User: What surface does this minibinder cover on its target, a DUF1804 family protein from Serratia fonticola?

Target sequence: TISAADRVDMLARLGDSFSKCIAAGKRVLPETSELAIALEVVKMLGDLIGRRFPKHLSAYLEMLDAMGEEVKKKYG

Starting binder: SALRRADRKATRLRDRFDIVTSAEELLEMTKELEEAVEVFYEDYSEVARENPSVDVYRKLIKLSGYLIVLTLLKAMLREQIKKERAA

Structure prediction before any mutation:
């Protein structure tokens, strides 16, 4: 059984690990700045939709998941 | 539980990311992190089905974004590895 508080803590730790992964990418690869910008744009639009257009938030998620499949097909 | 195992995996990776310098090792670590993110996404998808909310959807959007970025990072790492092996 996993409480809501435990989930929040675990998600925060996952975010920390993700940030370190991106930082490692910057050390290993010549140019990775676009990855951070892409993530920020995704999050900013989600925040905007959540504030001003909350009924469309689930559709935005569906669009992101579909885009993820297209990215996997192209670069996978 | 799958979520607790994913949490431990992501936590173990955290410090390794600070010291990794090999594109090959980073690619494998990125795949491991992607697996953990997928478990979190599945867990929060179940939460959304039972109790949809703006907050839960924002978490799923973040996780979906992580997956997209990790896919791109893996592609870049694969290309780097090819360059290194050809040199």
């Amino acid at each position: 059984t996993i409480s809501a508080a435990d989930r929040v803590d675990m998600l925060a730790r996952l975010g920390d690990s993700f940030s370190k992964c991106i930082a490692a990418g910057k050390r290993v690869l010549p140019e990775t700045s676009e990855l951070a910008i892409a993530l920020e744009v995704v999050k900013m639009l989600g925040d905007l939709i959540g504030r001003r257009f909350p009924k469309h938030l689930s559709a935005y998620l569906e669009m992101l998941d579909a885009m993820g499949e297209e990215v996997k097909k192209k670069y996978g | 539980s799958a979520l607790r195992r994913a949490d431990r995996k992501a936590t173990r990776l955290r410090d390794r990311f600070d010291i990794v310098t090999s594109a090959e090792e980073l690619l494998e670590m990125t795949k491991e992190l992607e697996e953990a993110v997928e478990v979190f996404y599945e867990d929060y998808s179940e939460v959304a089905r039972e109790n949809p909310s703006v907050d839960v959807y924002r978490k799923l959007i973040k996780l979906s974004g992580y997956l997209i970025v990790l896919t791109l990072l893996k592609a870049m790492l694969r290309e780097q590895i090819k360059k290194e092996r050809a040199a």

Expert: Its three helices cover a mostly helical surface. Nonpolar target residues such as L11, L14, F18, L35, L39, L57 and L61 lie alongside charged ones, including R7, R13, K20, D47 and D65. The structures and outcomes discussed here are all computed, not measured. Each candidate is compared with its parent, the best design so far, and residues are the binder's unless assigned to the target.

User: Is the F17L+D18S variant expected to bind the target worse?

Expert: No, it is predicted to bind about equally, so the starting design stays the parent. Leucine keeps the phenylalanine's contacts with target K20 and C21. Serine gives up the salt bridge to target K20, while both positions retain backbone hydrogen bonds to target R27. That salt bridge appears dispensable here.

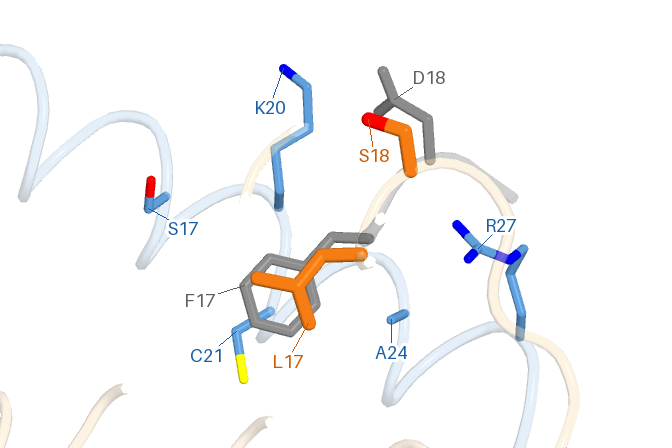
F17L+D18S near target K20, C21 and R27, with old side chains gray, new ones orange and target residues blue. Here and below, any dashes link polar atoms that lie close in one sampled model; the text follows the consensus of the predictions, so the two can differ.

User: Verdict on T11D+Y66L?

Expert: Neutral in the prediction, and the parent stands. Position 11 only grazes the target either way. The shorter L66 still meets target F18 and L39 but no longer reaches target L14 and G15, suggesting that the full aromatic ring is not essential.

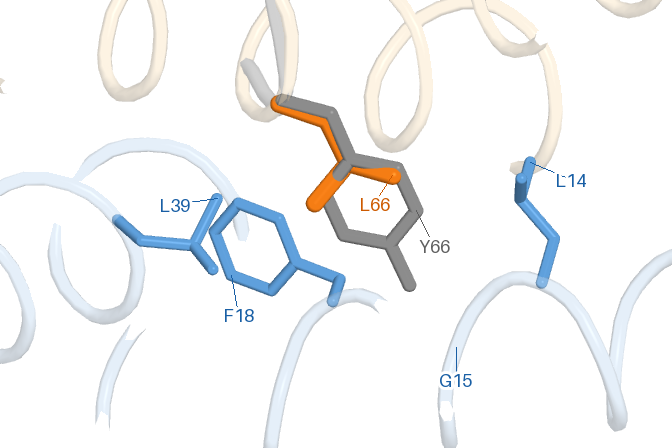
Y66L beside target L14, G15, F18 and L39.

User: Characterise the effect of T11W+L33V on binding to the target.

Expert: Neutral: modelled binding is essentially unaltered, and neither mutation is kept. The large tryptophan reaches target R13, while shortening L33 to valine withdraws it from target S17 and C21. The gain and loss may cancel, or both may matter little.

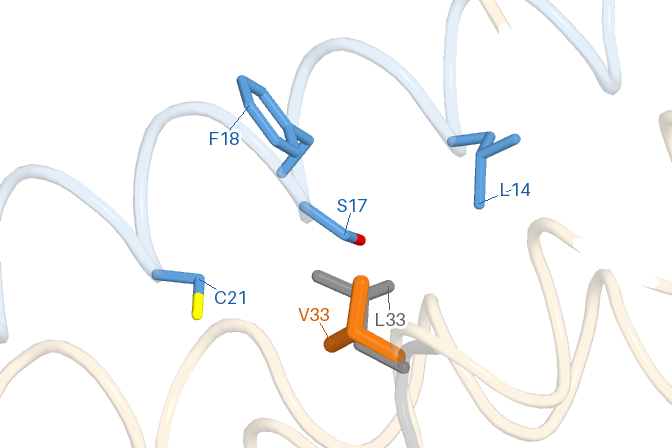
L33V with target L14, S17, F18 and C21.

User: What's the verdict on D18E+L77V?

Expert: Neutral. Predicted binding is much the same, so the parent stays. Glutamate preserves the negative charge and the salt bridge to target K20, though the backbone hydrogen bond to target R27 goes. Valine, like leucine, rests against target L29.

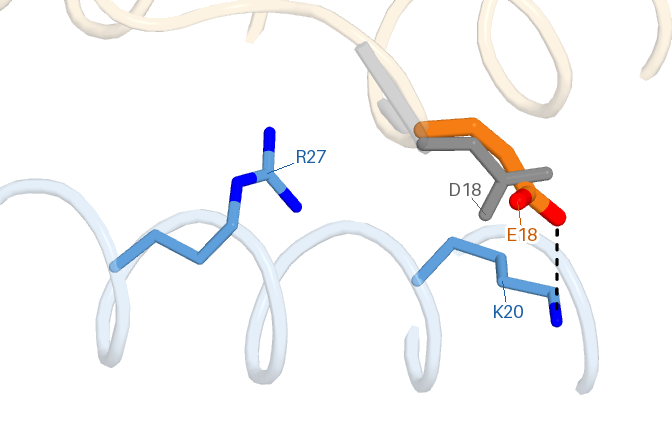
D18E beside target K20 and R27.

User: Would T11I+L70I disrupt binding to the target?

Expert: No, binding looks undisturbed in the model, and the parent is retained. I11 makes fuller contact with target R13 than threonine does, and I70 meets target F18 just as leucine does. Aspartate, tryptophan and isoleucine have all appeared at position 11 in neutral candidates, so it seems permissive.

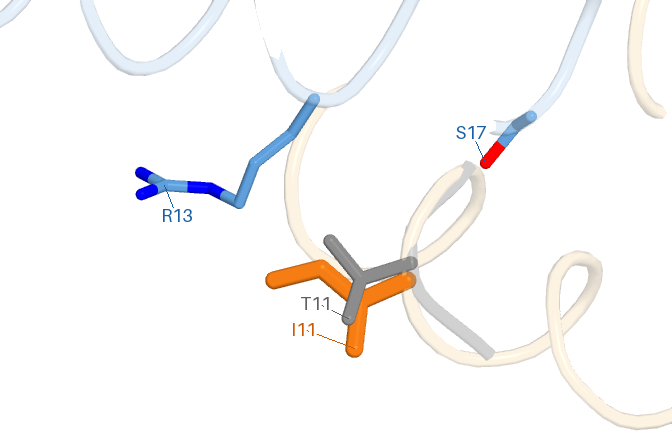
T11I near target R13 and S17.

User: Is the F17L+R78N variant expected to bind worse?

Expert: No, about equally by prediction, so it is set aside. L17 again preserves the contacts with target K20, C21 and R27. R78 only brushes target Y75 and G76 in this parent, so asparagine probably sacrifices little by falling short of them.

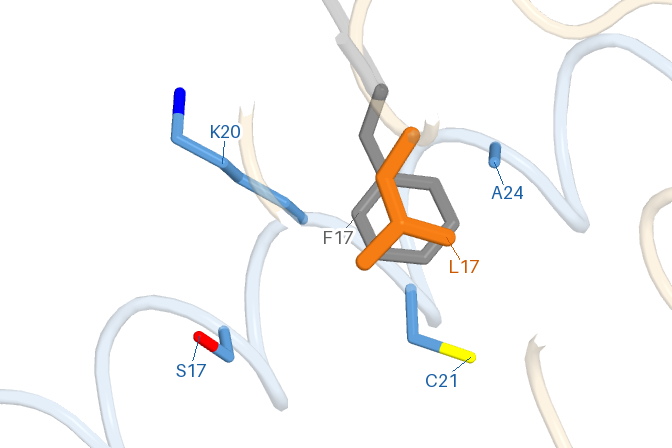
F17L among target S17, K20, C21 and A24.

User: Verdict on Y44W+P52G?

Expert: Beneficial, as computed, and this candidate becomes the parent. In the second helix, tryptophan lies against target R7 and L11 as tyrosine does, but lacks its hydrogen bond to the target R7 backbone. Loop position 52 has no lasting target contact either way. Elsewhere, S64 gains contact with target L64. The broader ring may cover its patch better, or glycine may let the loop relax; the two cannot be separated.

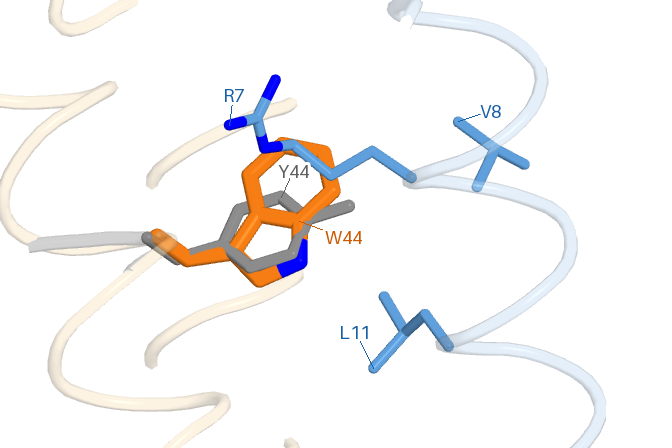
Y44W beside target R7, V8 and L11.

User: Characterise the effect of L3Y+G65F on binding.

Expert: Unfavourable: predicted binding suffers, and both mutations are dropped. Y3 keeps target I2 and M10 and adds target R7, including a hydrogen bond to its backbone. F65 reaches target L39, V42 and K43, where glycine offers almost nothing. However, R58 loses its salt bridge to target D47, and I61 and K62 lose target G46 and K43, respectively. The added bulk may displace neighbours.

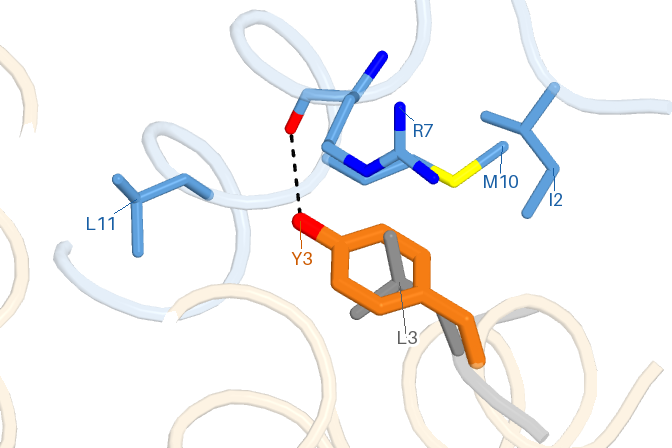
L3Y with target I2, R7, M10 and L11.

User: What's the verdict on R4S+Y57K?

Expert: Unfavourable, with weaker predicted binding, so the parent stays. Serine loses R4's salt bridge to target D6. Lysine still touches target L57 and L61 and hydrogen-bonds to target S58, but puts a flexible, charged chain where a flat ring meets those leucines. Either mutation could be responsible.

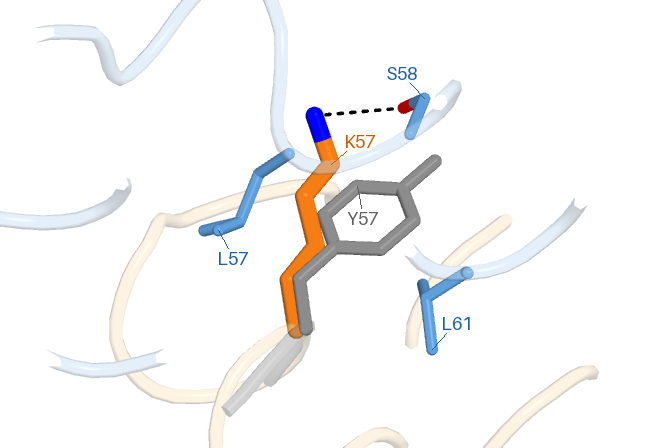
Y57K beside target L57, S58 and L61.

User: Would D7E+A23G disrupt binding to the target?

Expert: No, computed binding looks undisturbed, and the parent is unchanged. The longer acid at position 7 keeps both the contact with target M10 and the salt bridge to target R13. Position 23 merely skims target V28, with or without its methyl group.

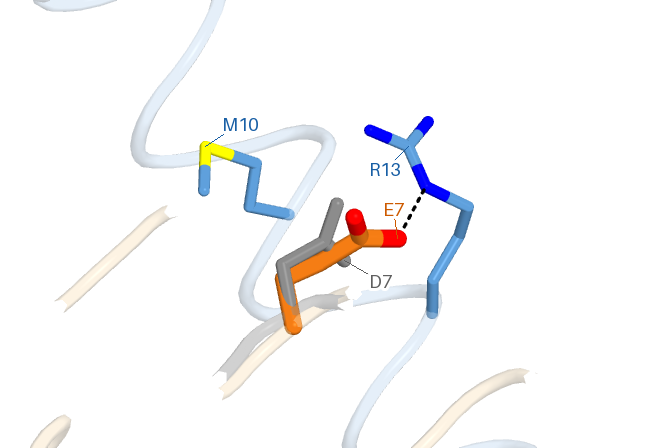
D7E near target M10 and R13.

User: Is the S22D+R58L variant expected to bind the target worse?

Expert: No, it is predicted to bind better and becomes the parent. R58's salt bridge and hydrogen bond to target D47 give way to leucine contacts with target G46 and L57, while loop position 22 loses a faint contact with target V28. Further along, I68 gains target L64 and L73 gains target T32. Extending the third helix's nonpolar face plausibly outweighs the lost charge pair, though S22D may contribute.

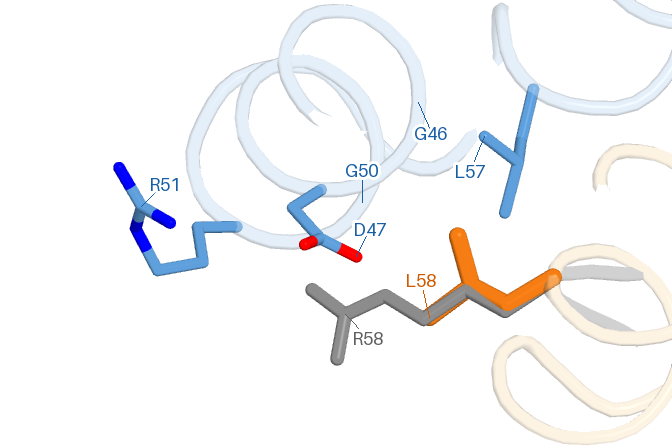
R58L among target G46, D47, G50 and L57.

User: Verdict on Y57D+K62I?

Expert: Strongly detrimental in the prediction, so neither is carried forward. Tyrosine spans target L57, S58 and L61, whereas aspartate reaches only the first and brings a charge to a largely nonpolar patch. Isoleucine also loses most of K62's contact with target K43, so this candidate alone cannot apportion the damage.

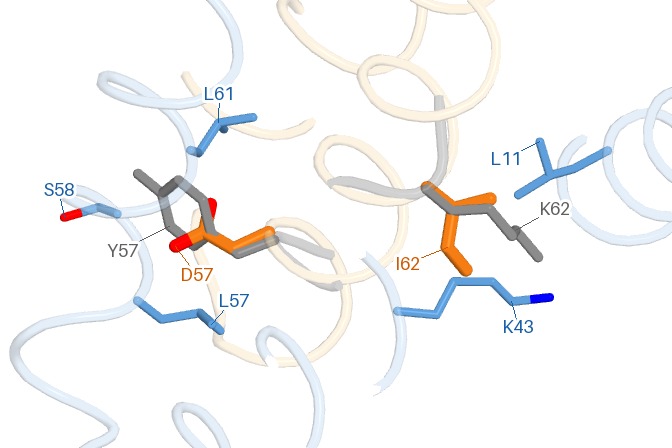
Y57D+K62I with target K43, L57, S58 and L61.

User: Characterise the effect of M29Q+Y57D on binding.

Expert: Very unfavourable: modelled binding suffers badly, and the parent stands. Position 29 has no consistent contact with the target before or after, while D57 again loses target S58 and L61. That points toward Y57D, although M29Q could affect the binder's own fold.

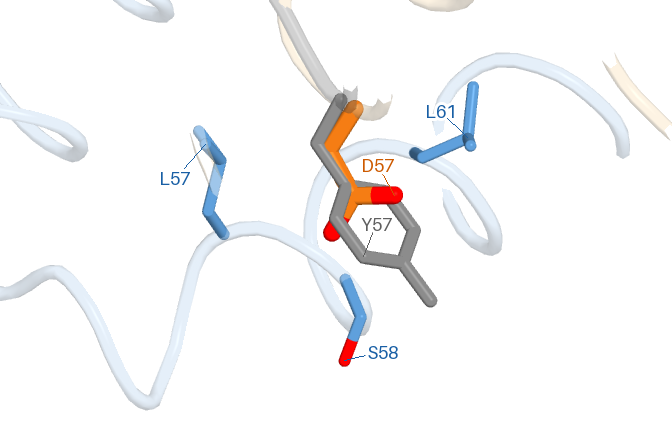
Y57D beside target L57, S58 and L61.

User: What's the verdict on E32Q+Y57D?

Expert: Unfavourable, with much weaker predicted binding, so it is discarded. Neither residue at position 32 engages the target, and D57 shows the same losses. With three different partners giving a large drop, Y57D is the likely cause. In each, I68 and L73 also lose target L64 and T32, suggesting a disturbance along the helix.

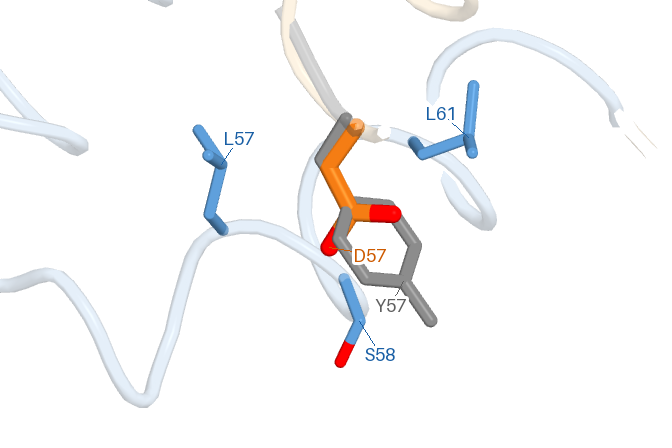
Y57D and target residues L57, S58 and L61.

User: Would L77M+R78Q disrupt binding to the target?

Expert: Yes, binding is predicted to weaken, and the parent stays. Methionine makes firmer contact with target L29 than leucine does. In this parent, however, R78 hydrogen-bonds to the backbone of target G76, and glutamine loses that bond. This may explain the contrast with the neutral candidate carrying R78N, whose parent has no such bond to lose, but L77M could also be at fault.

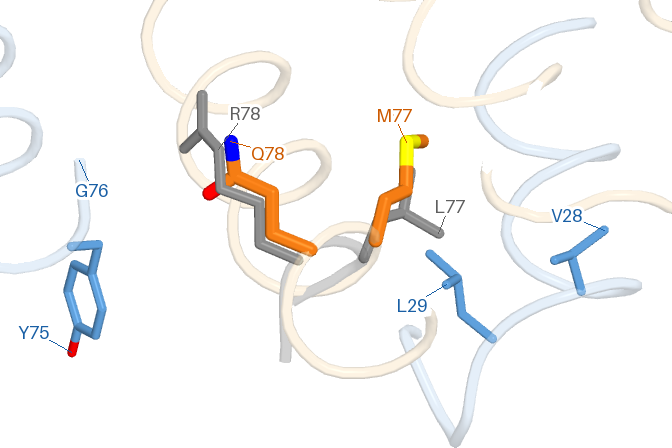
L77M+R78Q near target V28, L29, Y75 and G76.

User: Is the V54A+L60F variant expected to bind worse?

Expert: Yes, far worse by prediction, so neither mutation is kept. Alanine hardly reaches target L57, which valine sits against, and L58 and I61 lose that same residue. F60 meets target L61 as leucine does, with more bulk to accommodate. Uncovering target L57 is a plausible cause, whether through the smaller residue, crowding by the larger one, or both.

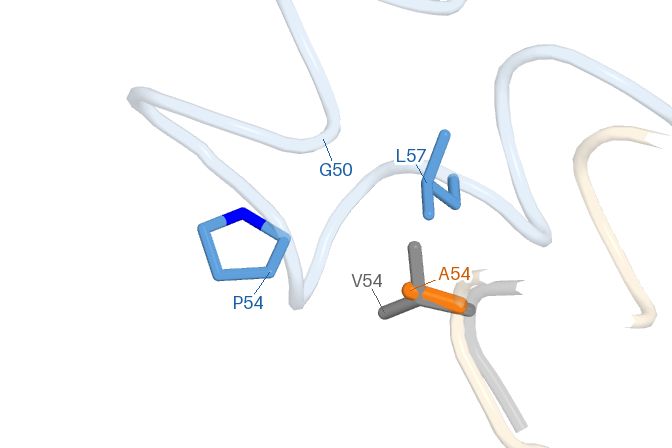
V54A with target G50, P54 and L57.

User: Verdict on T11S+M76I?

Expert: Detrimental, as modelled, and the parent is retained. Position 11 stays at the fringe of the interface. Methionine at 76 touches target E31 and T32, while isoleucine touches target L29, T32 and L35. Nearby, L73 loses target T32 and R78 loses its bond to target G76. Given the tolerance at position 11, a poor fit of the branched isoleucine seems likelier, though it is not isolated.

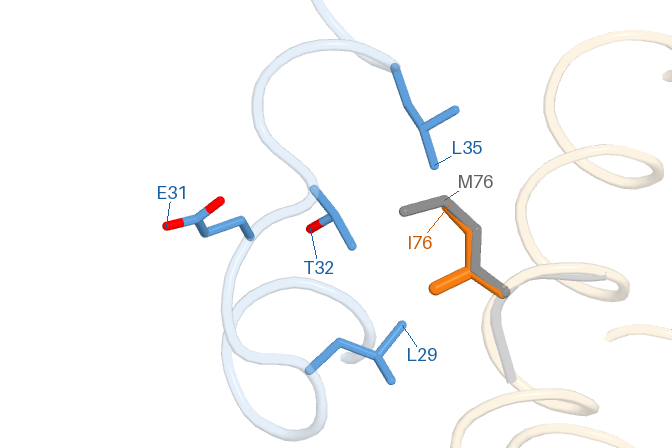
M76I among target L29, E31, T32 and L35.

User: Characterise the effect of V47I+I61M on binding to the target.

Expert: Very unfavourable: computed binding falls sharply, and the parent stands. I47 keeps valine's contact with target R7. M61 still meets target L57, Y60 and L61, but trades target L64 for G46, while L58, K62 and Y66 lose target G46, K43 and L39, respectively. Both mutations preserve nonpolar character, so shape probably matters, though the contacts do not fully explain so large a drop.

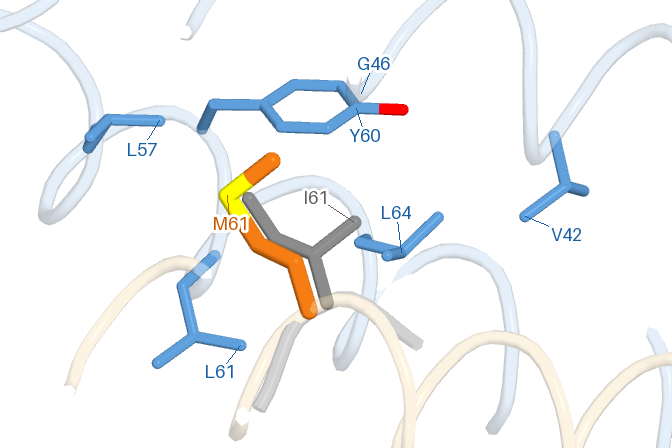
I61M among target G46, L57, Y60, L61 and L64.

User: What's the verdict on S64A+Q80K?

Expert: Favourable: predicted binding improves, and this candidate becomes the parent. Alanine exchanges serine's hydrogen bond to target D65 for nonpolar contact with target L64. Lysine keeps glutamine's contact with target L29 and adds target V28. Alanine favours helices and has no hydroxyl to bury, while lysine offers a long hydrocarbon stem, so either could account for the gain.

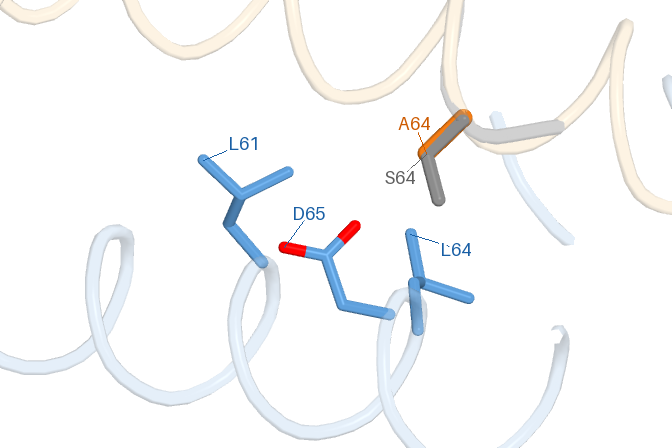
S64A beside target L61, L64 and D65.

User: Which design comes out best overall?

Expert: The one carrying Y44W+P52G, S22D+R58L and S64A+Q80K. It is predicted to bind far better than the starting design, and its interface is modelled with confidence.

Final binder: SALRRADRKATRLRDRFDIVTDAEELLEMTKELEEAVEVFYEDWSEVARENGSVDVYLKLIKLAGYLIVLTLLKAMLREKIKKERAA

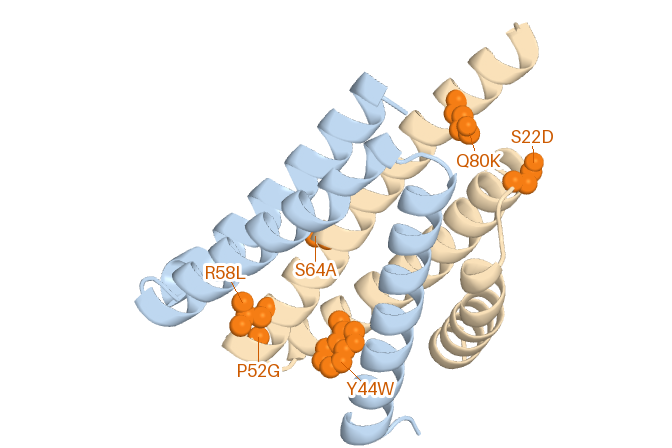
The whole final complex, with the target pale blue, the binder pale orange and side chains that differ from the start as orange spheres.

User: What does this target want from a binder?

Expert: The predictions favour a long, closely fitted nonpolar face. The most sensitive stretch appears to be the start of the third helix, where V54, Y57, L58, L60, I61 and A64 cover target L57, L61 and L64. The preferred combination has an aromatic ring at 57, branched aliphatic side chains around it and a small nonpolar one at 64. Elsewhere, aromatic F40 and W44 cover target L11, and Y66, V69 and L70 gather around target F18.

Polar contacts complete the face: R4, D7 and D43 pair with target D6, R13 and R7, and R78 reaches the target G76 backbone. Long side chains at 76 and 80 lie along target V28 to T32. Positions 11, 17 and 18 look more forgiving.

Above all, the predictions argue against aspartate at 57. They also disfavour shrinking 54 while enlarging 60, combining V47I with I61M, and adding rings at both 3 and 65. Because the mutations come in pairs, these preferences for individual positions remain inferences. Still, every improved candidate gives up a hydrogen bond or salt bridge while keeping or extending nonpolar contact, which suggests that nonpolar fit matters more here than preserving every polar interaction.